# Nanobody variants against the strands and tail of CcmA

The binder covered a patch of β-strands and the adjoining C-terminal tail of CcmA, a Bacteroidota protein annotated as an integral membrane protein involved in cell shape determination. The strands presented a valine amid charged and polar side chains, and the tail mixed acidic residues with leucines. All structures and binding outcomes described here came from computational prediction, not measurement.

Target sequence: MAKEVVANTGAMYNALTNGSKIVGKIFADSDFRIDGDVEGTITCNGKVVIGQKGFLKGSISCVNAEIVGTVEGDIVVTETLSLRSTAVIKGEVKTKVLMVEPNAVFNGTCSMKEDELSLSASE

Starting nanobody: QLQLVESGGGLVQAGGSMRLSCAASGSEFLSPSGWHRQAPGKQRELVAAIGYVSIKYDDSVKGRFTISRDNTKNTVYLQMNSLKVEDTAVYYCARASFKSRGEWAYWGQGTQVTVSS

Modelled complex:
């Protein structure tokens, strides 16, 4: 019975294991777990988890995120961004909901509301 | 340098439907997108916008138009239903930059939508 859940995990889950590095752009429709290094951009239509040994230098755009490791750069999370106690964030964050555990480190800015969009299409 | 290309415009009868697409190339990071329109002799006006966490519509299109996006394809859509002659205009997509403060930084060349009675 536990084996039937394995197919869902294997088929709907992407992972970069510790010791691996990607330099470039990642595009994913399914959830993605990072336990290695990424330099560049992650765009995900689901949840991104930066594990405790995971490191991202660059940008992340996703629906939900859980940060246990380190992110240096810009973060857009359209629903919930969770910073766990070991998280280290340096950069600019835009998200609907920010959850921060004690001891998480956040050096940057967070906006939880839209800026007023300009109508400067007039000439 | 981000480039925006609109498609899907054309001629449609009143009461009909049309879907506009705006494909972006160059920049891949999420930022607010919007559809504007300009009727002859009028100023360009915002029709619909999709931001980081919210969506806005002009009152004249609420309930009839739907903006959406697919961030992995860097594409924004405008589904237009129950079209009226008054919706006739050139429709432009626009994109803000991540660092801007609510300003439209990039514009497409526009696509004509003509609604006939």
């Amino acid at each position: 019975m536990a084996k039937e859940v394995v197919a869902n995990t294997g088929a709907m889950y992407n992972a970069l294991t510790n010791g691996s590095k990607i330099v470039g752009k990642i595009f994913a429709d399914s959830d993605f777990r990072i336990d290695g290094d990424v330099e560049g951009t992650i765009t995900c239509n689901g949840k991104v988890v930066i594990g405790q040994k995971g490191f991202l230098k660059g940008s992340i755009s996703c629906v939900n995120a859980e940060i246990v490791g380190t992110v240096e750069g810009d973060i857009v999370v359209t629903e919930t961004l969770s910073l766990r106690s070991t998280a280290v964030i340096k950069g600019e964050v835009k998200t609907k909901v920010l959850m921060v555990e004690p001891n998480a480190v956040f050096n940057g800015t967070c906006s939880m509301k839209e800026d007023e969009l300009s109508l400067s299409a007039s000439e | 340098q981000l480039q925006l290309v609109e498609s899907g415009g054309g001629l449609v009868q009143a009461g009909g439907s049309m879907r506009l697409s705006c494909a972006a190339s160059g920049s891949e990071f999420l930022s607010p997108s919007g559809w504007h329109r300009q009727a002859p002799g009028k100023q360009r006006e915002l029709v619909a916008a999709i931001g980081y966490v919210s969506i806005k519509y002009d009152d004249s299109v609420k309930g009839r138009f739907t903006i959406s996006r697919d961030n992995t394809k860097n594409t924004v859509y405008l589904q237009m239903n129950s079209l009226k002659v008054e919706d006739t205009a050139v429709y432009y997509c626009a994109r803000a930059s991540f660092k801007s403060r609510g300003e439209w930084a990039y514009w497409g060349q526009g696509t004509q939508v003509t609604v006939s009675s």

Numbering is sequential along each chain and follows no antibody scheme. Each trial was compared with the working design, the best variant up to that point.

## 1. L30→V + G51→D

Binder L30, in CDR1, rested against target V76, while G51 in CDR2 only grazed target E114. The calculation strongly disfavored the pair, and it was dropped. No reliable binding geometry emerged. An aspartate near E114 may have caused repulsion, but its effect could not be separated from that of shortening L30.

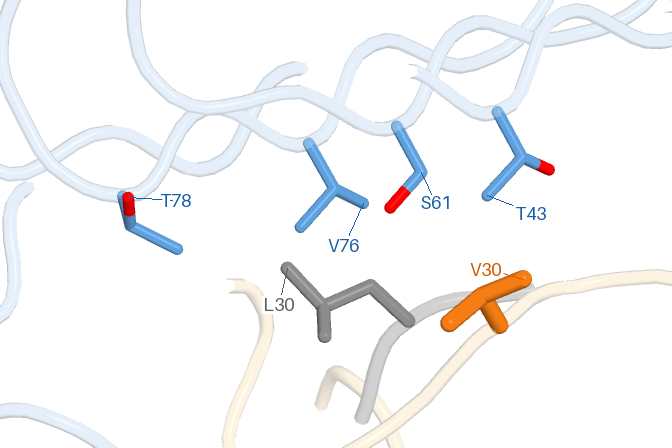
L30→V with target T43, S61, V76 and T78; close-ups show the old side chain in gray, the new one in orange and target residues in blue. These views use one predicted model apiece and draw its polar contacts as dashes; the discussion ignores those that don't recur across predictions.

## 2. E28→H + Y52→M

In CDR1, E28 lay against target F27 and formed a salt bridge with K25. In CDR2, Y52 touched target V76, K94 and E114, with a backbone hydrogen bond to E114. The variant ranked far worse and was set aside. Its placement was uncertain, although losing either the charge pair or the aromatic ring was a plausible cause.

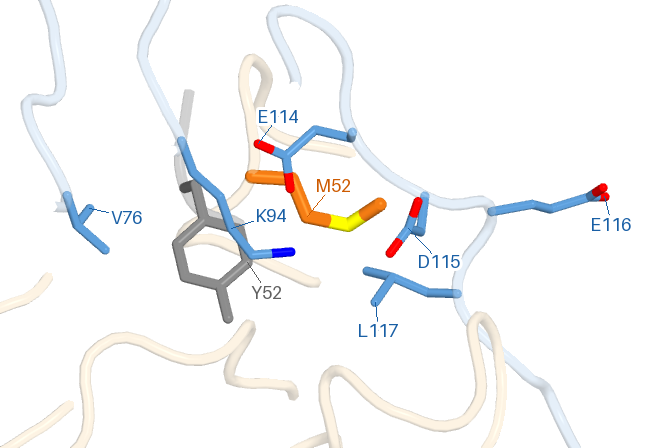
Y52→M, laid onto the earlier design's pose, with target V76, K94 and E114.

## 3. F29→P + V53→Y

F29 in CDR1 covered target S59, I60, D74 and V76, and V53 in CDR2 met target T78, T95, K96 and E114. The predicted effect was positive, and both edits entered the working design. P29 touched only S59, but Y53 extended to target M112 and K113 and hydrogen-bonded to the backbones of T95 and S111. Binder L30 and S54 gained hydrogen bonds to target S61 and E114, respectively. The tyrosine's reach may have helped, though neither edit was isolated here.

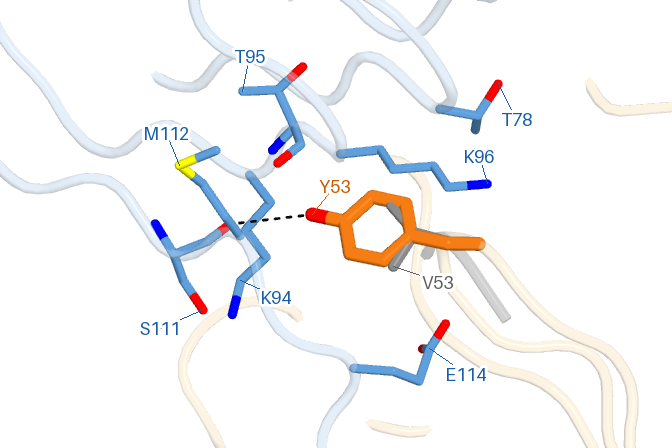
V53→Y with target T78, T95, K96, S111, M112 and E114.

## 4. Y53→T

Binder Y53 lay among target T78, T95, K96 and M112 through E114. Threonine was computed to be unfavorable, so tyrosine stayed. T53 hydrogen-bonded to E114 but lost the packing and the bonds to T95 and S111, suggesting that this site rewarded a hydroxyl carried on a large ring.

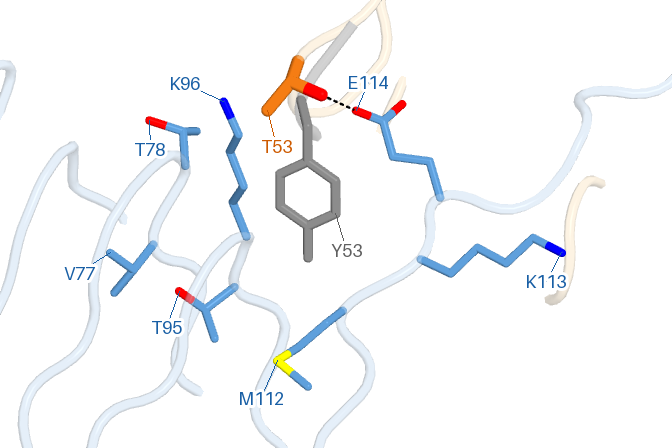
Y53→T with target T78, T95, K96, M112 and E114.

## 5. L30→I + Y52→R

Binder L30 and Y52 both touched target V76, and Y52 also leaned on K94. The combination ranked worse and was not kept. I30 added packing against target S61. R52 formed a salt bridge with target D115 but brought its positive charge close to K94, and binder Y53 lost its bond to S111. Repulsion may have outweighed the gains, although isoleucine could also have contributed.

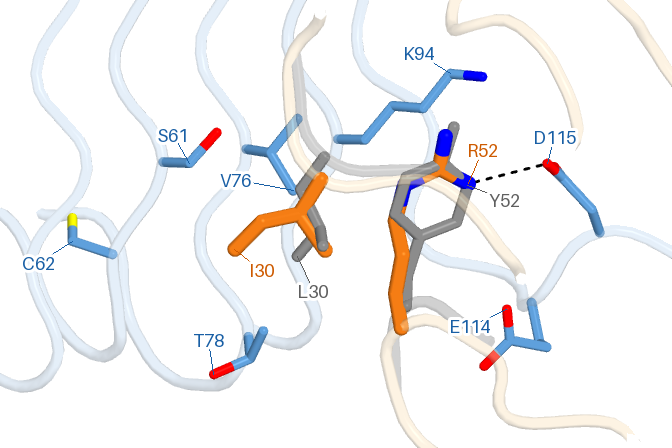
L30→I + Y52→R with target S61, V76, K94 and D115.

## 6. Y52→E

Binder Y52 spanned target V76 and K94 while its backbone bonded to E114. The predicted effect was strongly negative, and tyrosine was retained. E52 made a salt bridge with K94, but the V76 contact vanished, as did the backbone bonds from binder positions 52–54 to E114. A complementary charge apparently could not replace the ring's packing and the loop's alignment with the tail.

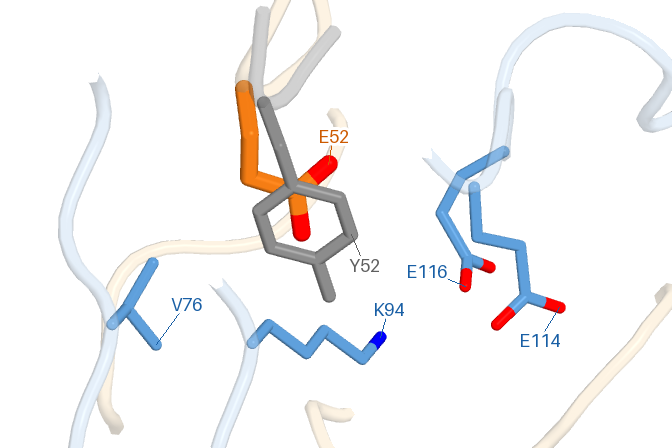
Y52→E with target V76, K94, E114 and E116.

## 7. S54→R + G102→R

S54 in CDR2 hydrogen-bonded to target E114, and G102 in CDR3 brushed target D115 through S118. The calculation disfavored the arginines, and neither was kept. R54 lay against E114 without the serine's hydrogen bonds, while R102 scarcely reached L117. Neither formed a salt bridge with the acidic tail, so the lost bonds probably went uncompensated.

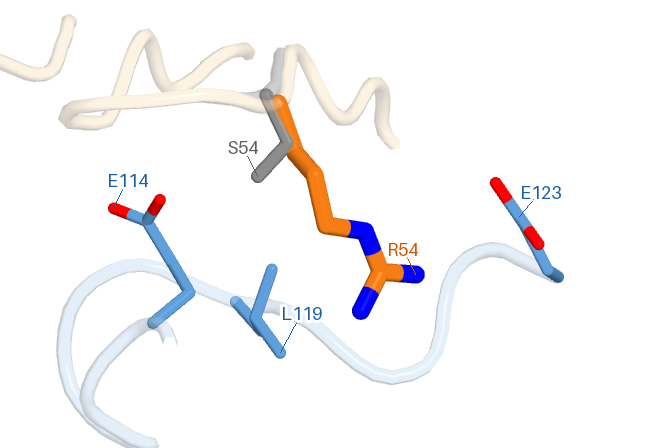
S54→R with target E114, L119 and E123.

## 8. P32→L + W104→A

P32 in CDR1 touched target L117, and W104 in CDR3 covered L117, L119 and S120. This variant ranked worse, leaving the working design unchanged. L32 still met L117, and binder H36 picked up L119, but A104 had no lasting target contact. Loss of the tryptophan's broad nonpolar surface was a likely, though unisolated, cause.

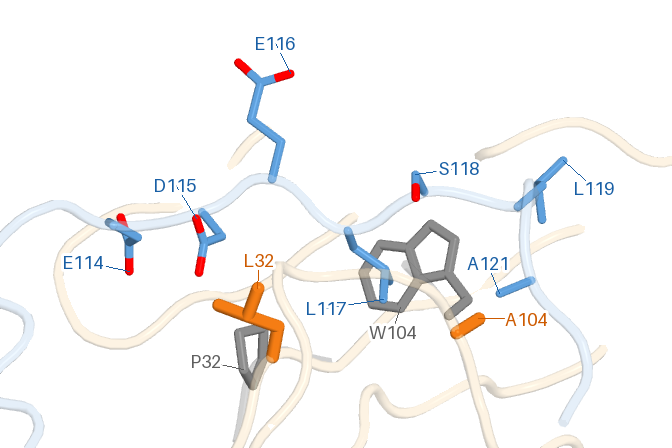
P32→L + W104→A with target L117, S118 and L119.

## 9. G26→N + P29→Q

In CDR1, G26 grazed target K25 and P29 touched only S59. The pair was favored by the calculation and carried forward. N26 remained marginal to the interface, whereas Q29 reached target V76 and hydrogen-bonded to the backbones of I60 and D74. These contacts may have offset the loss of binder L30's bond to S61 and binder K99's salt bridge with D74, although a role for N26 was not excluded.

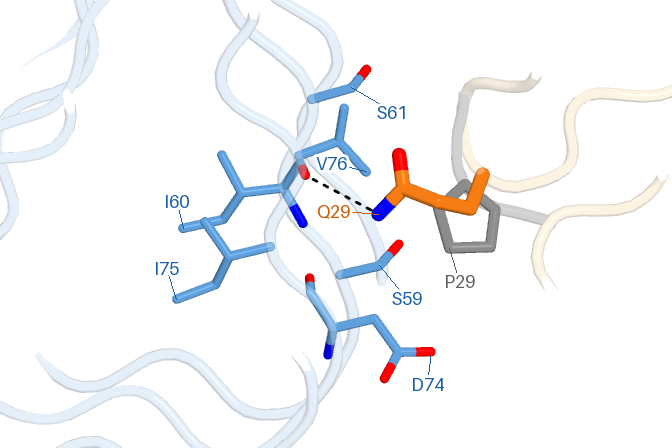
P29→Q with target S59, I60, D74 and V76.

## 10. K56→D

K56 in CDR2 had no persistent contact with the target. The charge reversal was computed to be about neutral and was not adopted. D56 also stayed out of contact, which probably explained the tolerance. A salt bridge appeared between binder R101 and target D115 without evident benefit.

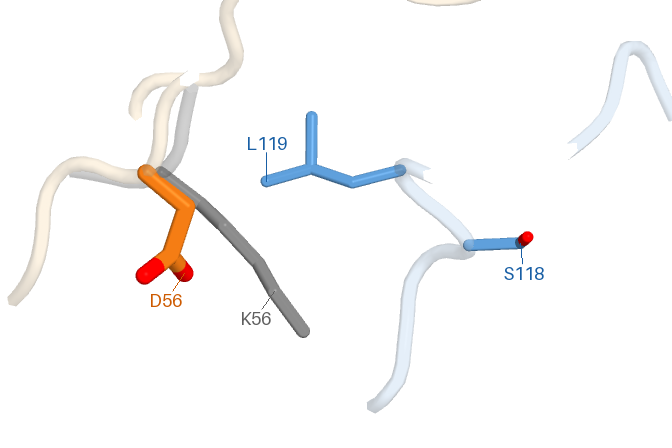
K56→D with target S118 and L119.

## 11. A96→E + F98→R

In CDR3, A96 lightly touched target L117, and F98 lay across target D74, V76, E92 and K94. The edits were computed to be highly unfavorable and were discarded. The modelled complex was too uncertain to assign contacts. Placing charges beside the nonpolar L117 and V76 may have been costly at either position.

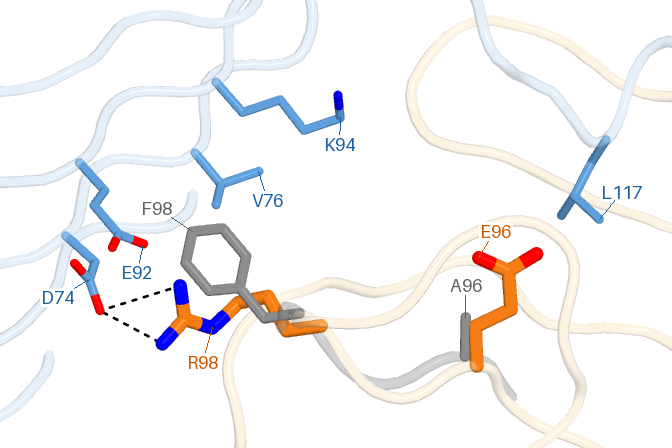
A96→E + F98→R with target D74, V76, E92, K94 and L117.

## 12. Q29→S

Binder Q29 linked the backbones of target I60 and D74 and touched V76. Serine ranked worse and was not taken up. S29 hydrogen-bonded to D74, and binder L30 regained its bond to S61, but serine seemed too short to span the strands or reach V76.

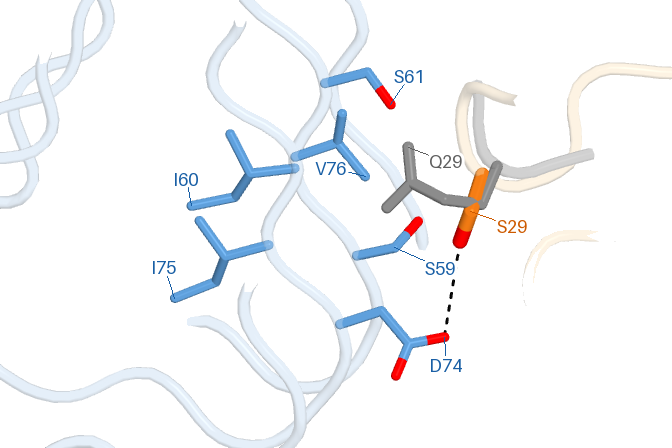
Q29→S with target I60, S61, D74 and V76.

## 13. Q29→N + L30→V

Binder Q29 and L30 both contacted target V76, with Q29 also bonded to I60 and D74. The predicted effect was negative, so the working design stood. N29 bonded to target S59 instead, and V30 engaged S61. Neither shortened side chain touched V76, a plausible reason for the decline.

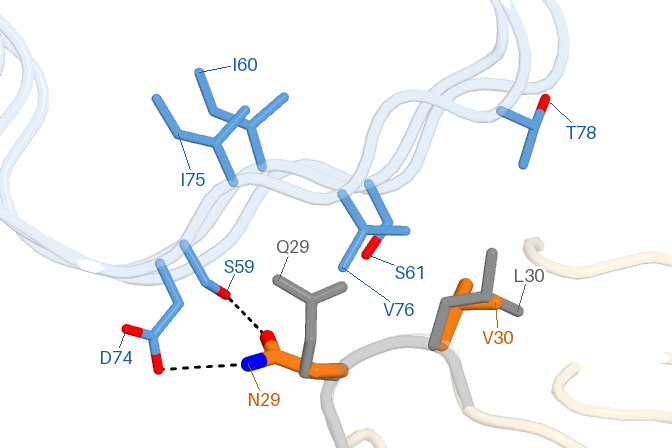
Q29→N + L30→V with target S59, S61, D74 and V76.

## 14. P32→T + Y52→F

Binder P32 rested on target L117, and Y52 on V76 and K94. The calculation strongly disfavored this variant, which was dropped. With no dependable pose, contacts could not explain the result. Proline's restraint on CDR1, the tyrosine hydroxyl, or both may have mattered.

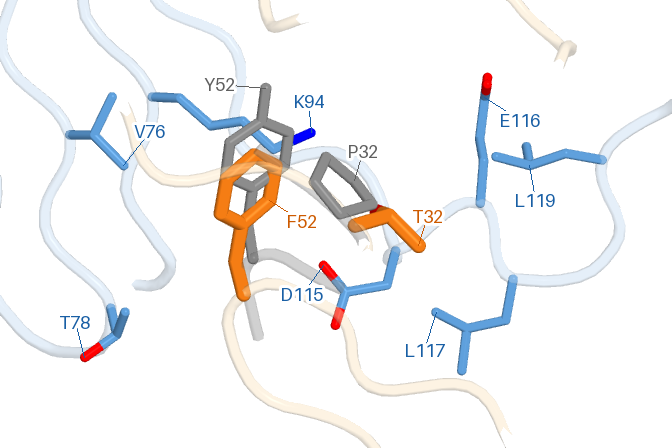
P32→T + Y52→F with target V76, K94 and L117.

## 15. Q29→I

Binder Q29 touched target V76 and held its hydrogen bonds to the I60 and D74 backbones. Isoleucine ranked better and joined the working design. I29 gave up those bonds but nestled against target S59, D74, I75 and V76. Binder L30 regained its bond to S61, K99 recovered its salt bridge with D74, and framework R44 met target A121. A branched nonpolar side chain apparently filled this site while letting other contacts form.

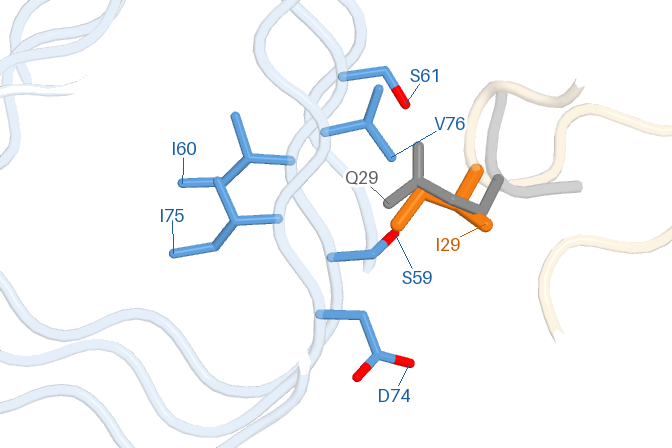
Q29→I with target S59, D74, I75 and V76.

## 16. F98→K

Binder F98 covered target V76 and the surrounding D74, E92 and K94. Lysine ranked far worse, and phenylalanine stayed. K98 formed a salt bridge with D74, but the ring's packing disappeared and binder K99 lost its bridges to D74 and E92. The new lysine seemed to compete with its neighbor while leaving V76 less covered.

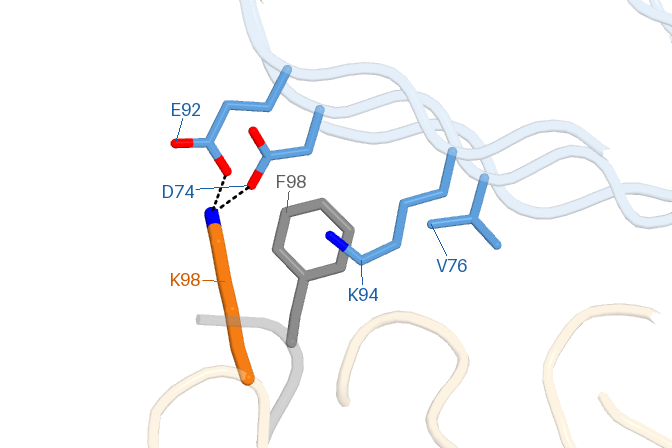
F98→K with target D74, V76, E92 and K94.

## The best design and what the predictions favored

The variant from trial 15 was the best overall. It differed from the start by G26→N + F29→I + V53→Y, ranked far better than the start, and had a confidently predicted interface.

Final nanobody: QLQLVESGGGLVQAGGSMRLSCAASNSEILSPSGWHRQAPGKQRELVAAIGYYSIKYDDSVKGRFTISRDNTKNTVYLQMNSLKVEDTAVYYCARASFKSRGEWAYWGQGTQVTVSS

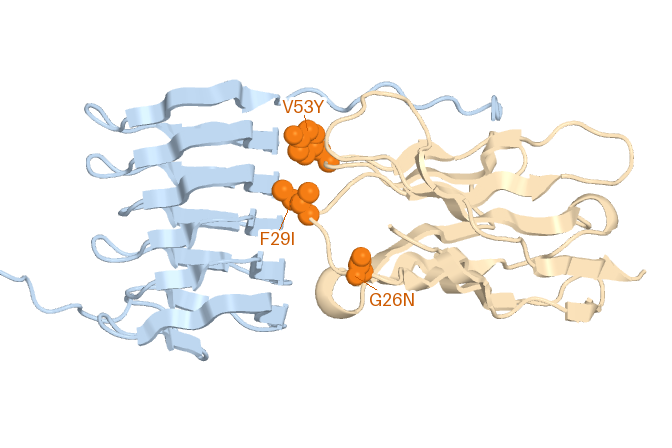
The whole final complex, with the target in pale blue, the binder in pale orange and side chains that differ from the start as orange spheres.

On the strands, the predictions favored nonpolar and aromatic cover around target V76, supplied by binder I29, L30, Y52 and F98, with K99 pairing with target D74 and E92. At position 29, isoleucine outranked glutamine, which outranked serine, but the original phenylalanine was never compared in isolation. Framework D70 and T72 hydrogen-bonded to target N45, though neither was varied.

Toward the tail, the predictions favored a large side chain able to hydrogen-bond, tyrosine, at binder position 53, and backbone bonds from positions 52–54 to target E114. The best design also kept serine at 54, and P32 and W104 against target L117, although these were tested only in paired edits.

The changes to avoid were shortening the side chains that reached V76 or the tail, and trading the rings at binder positions 52 and 98 for charges. Those charged variants were disfavored even when they formed a new salt bridge.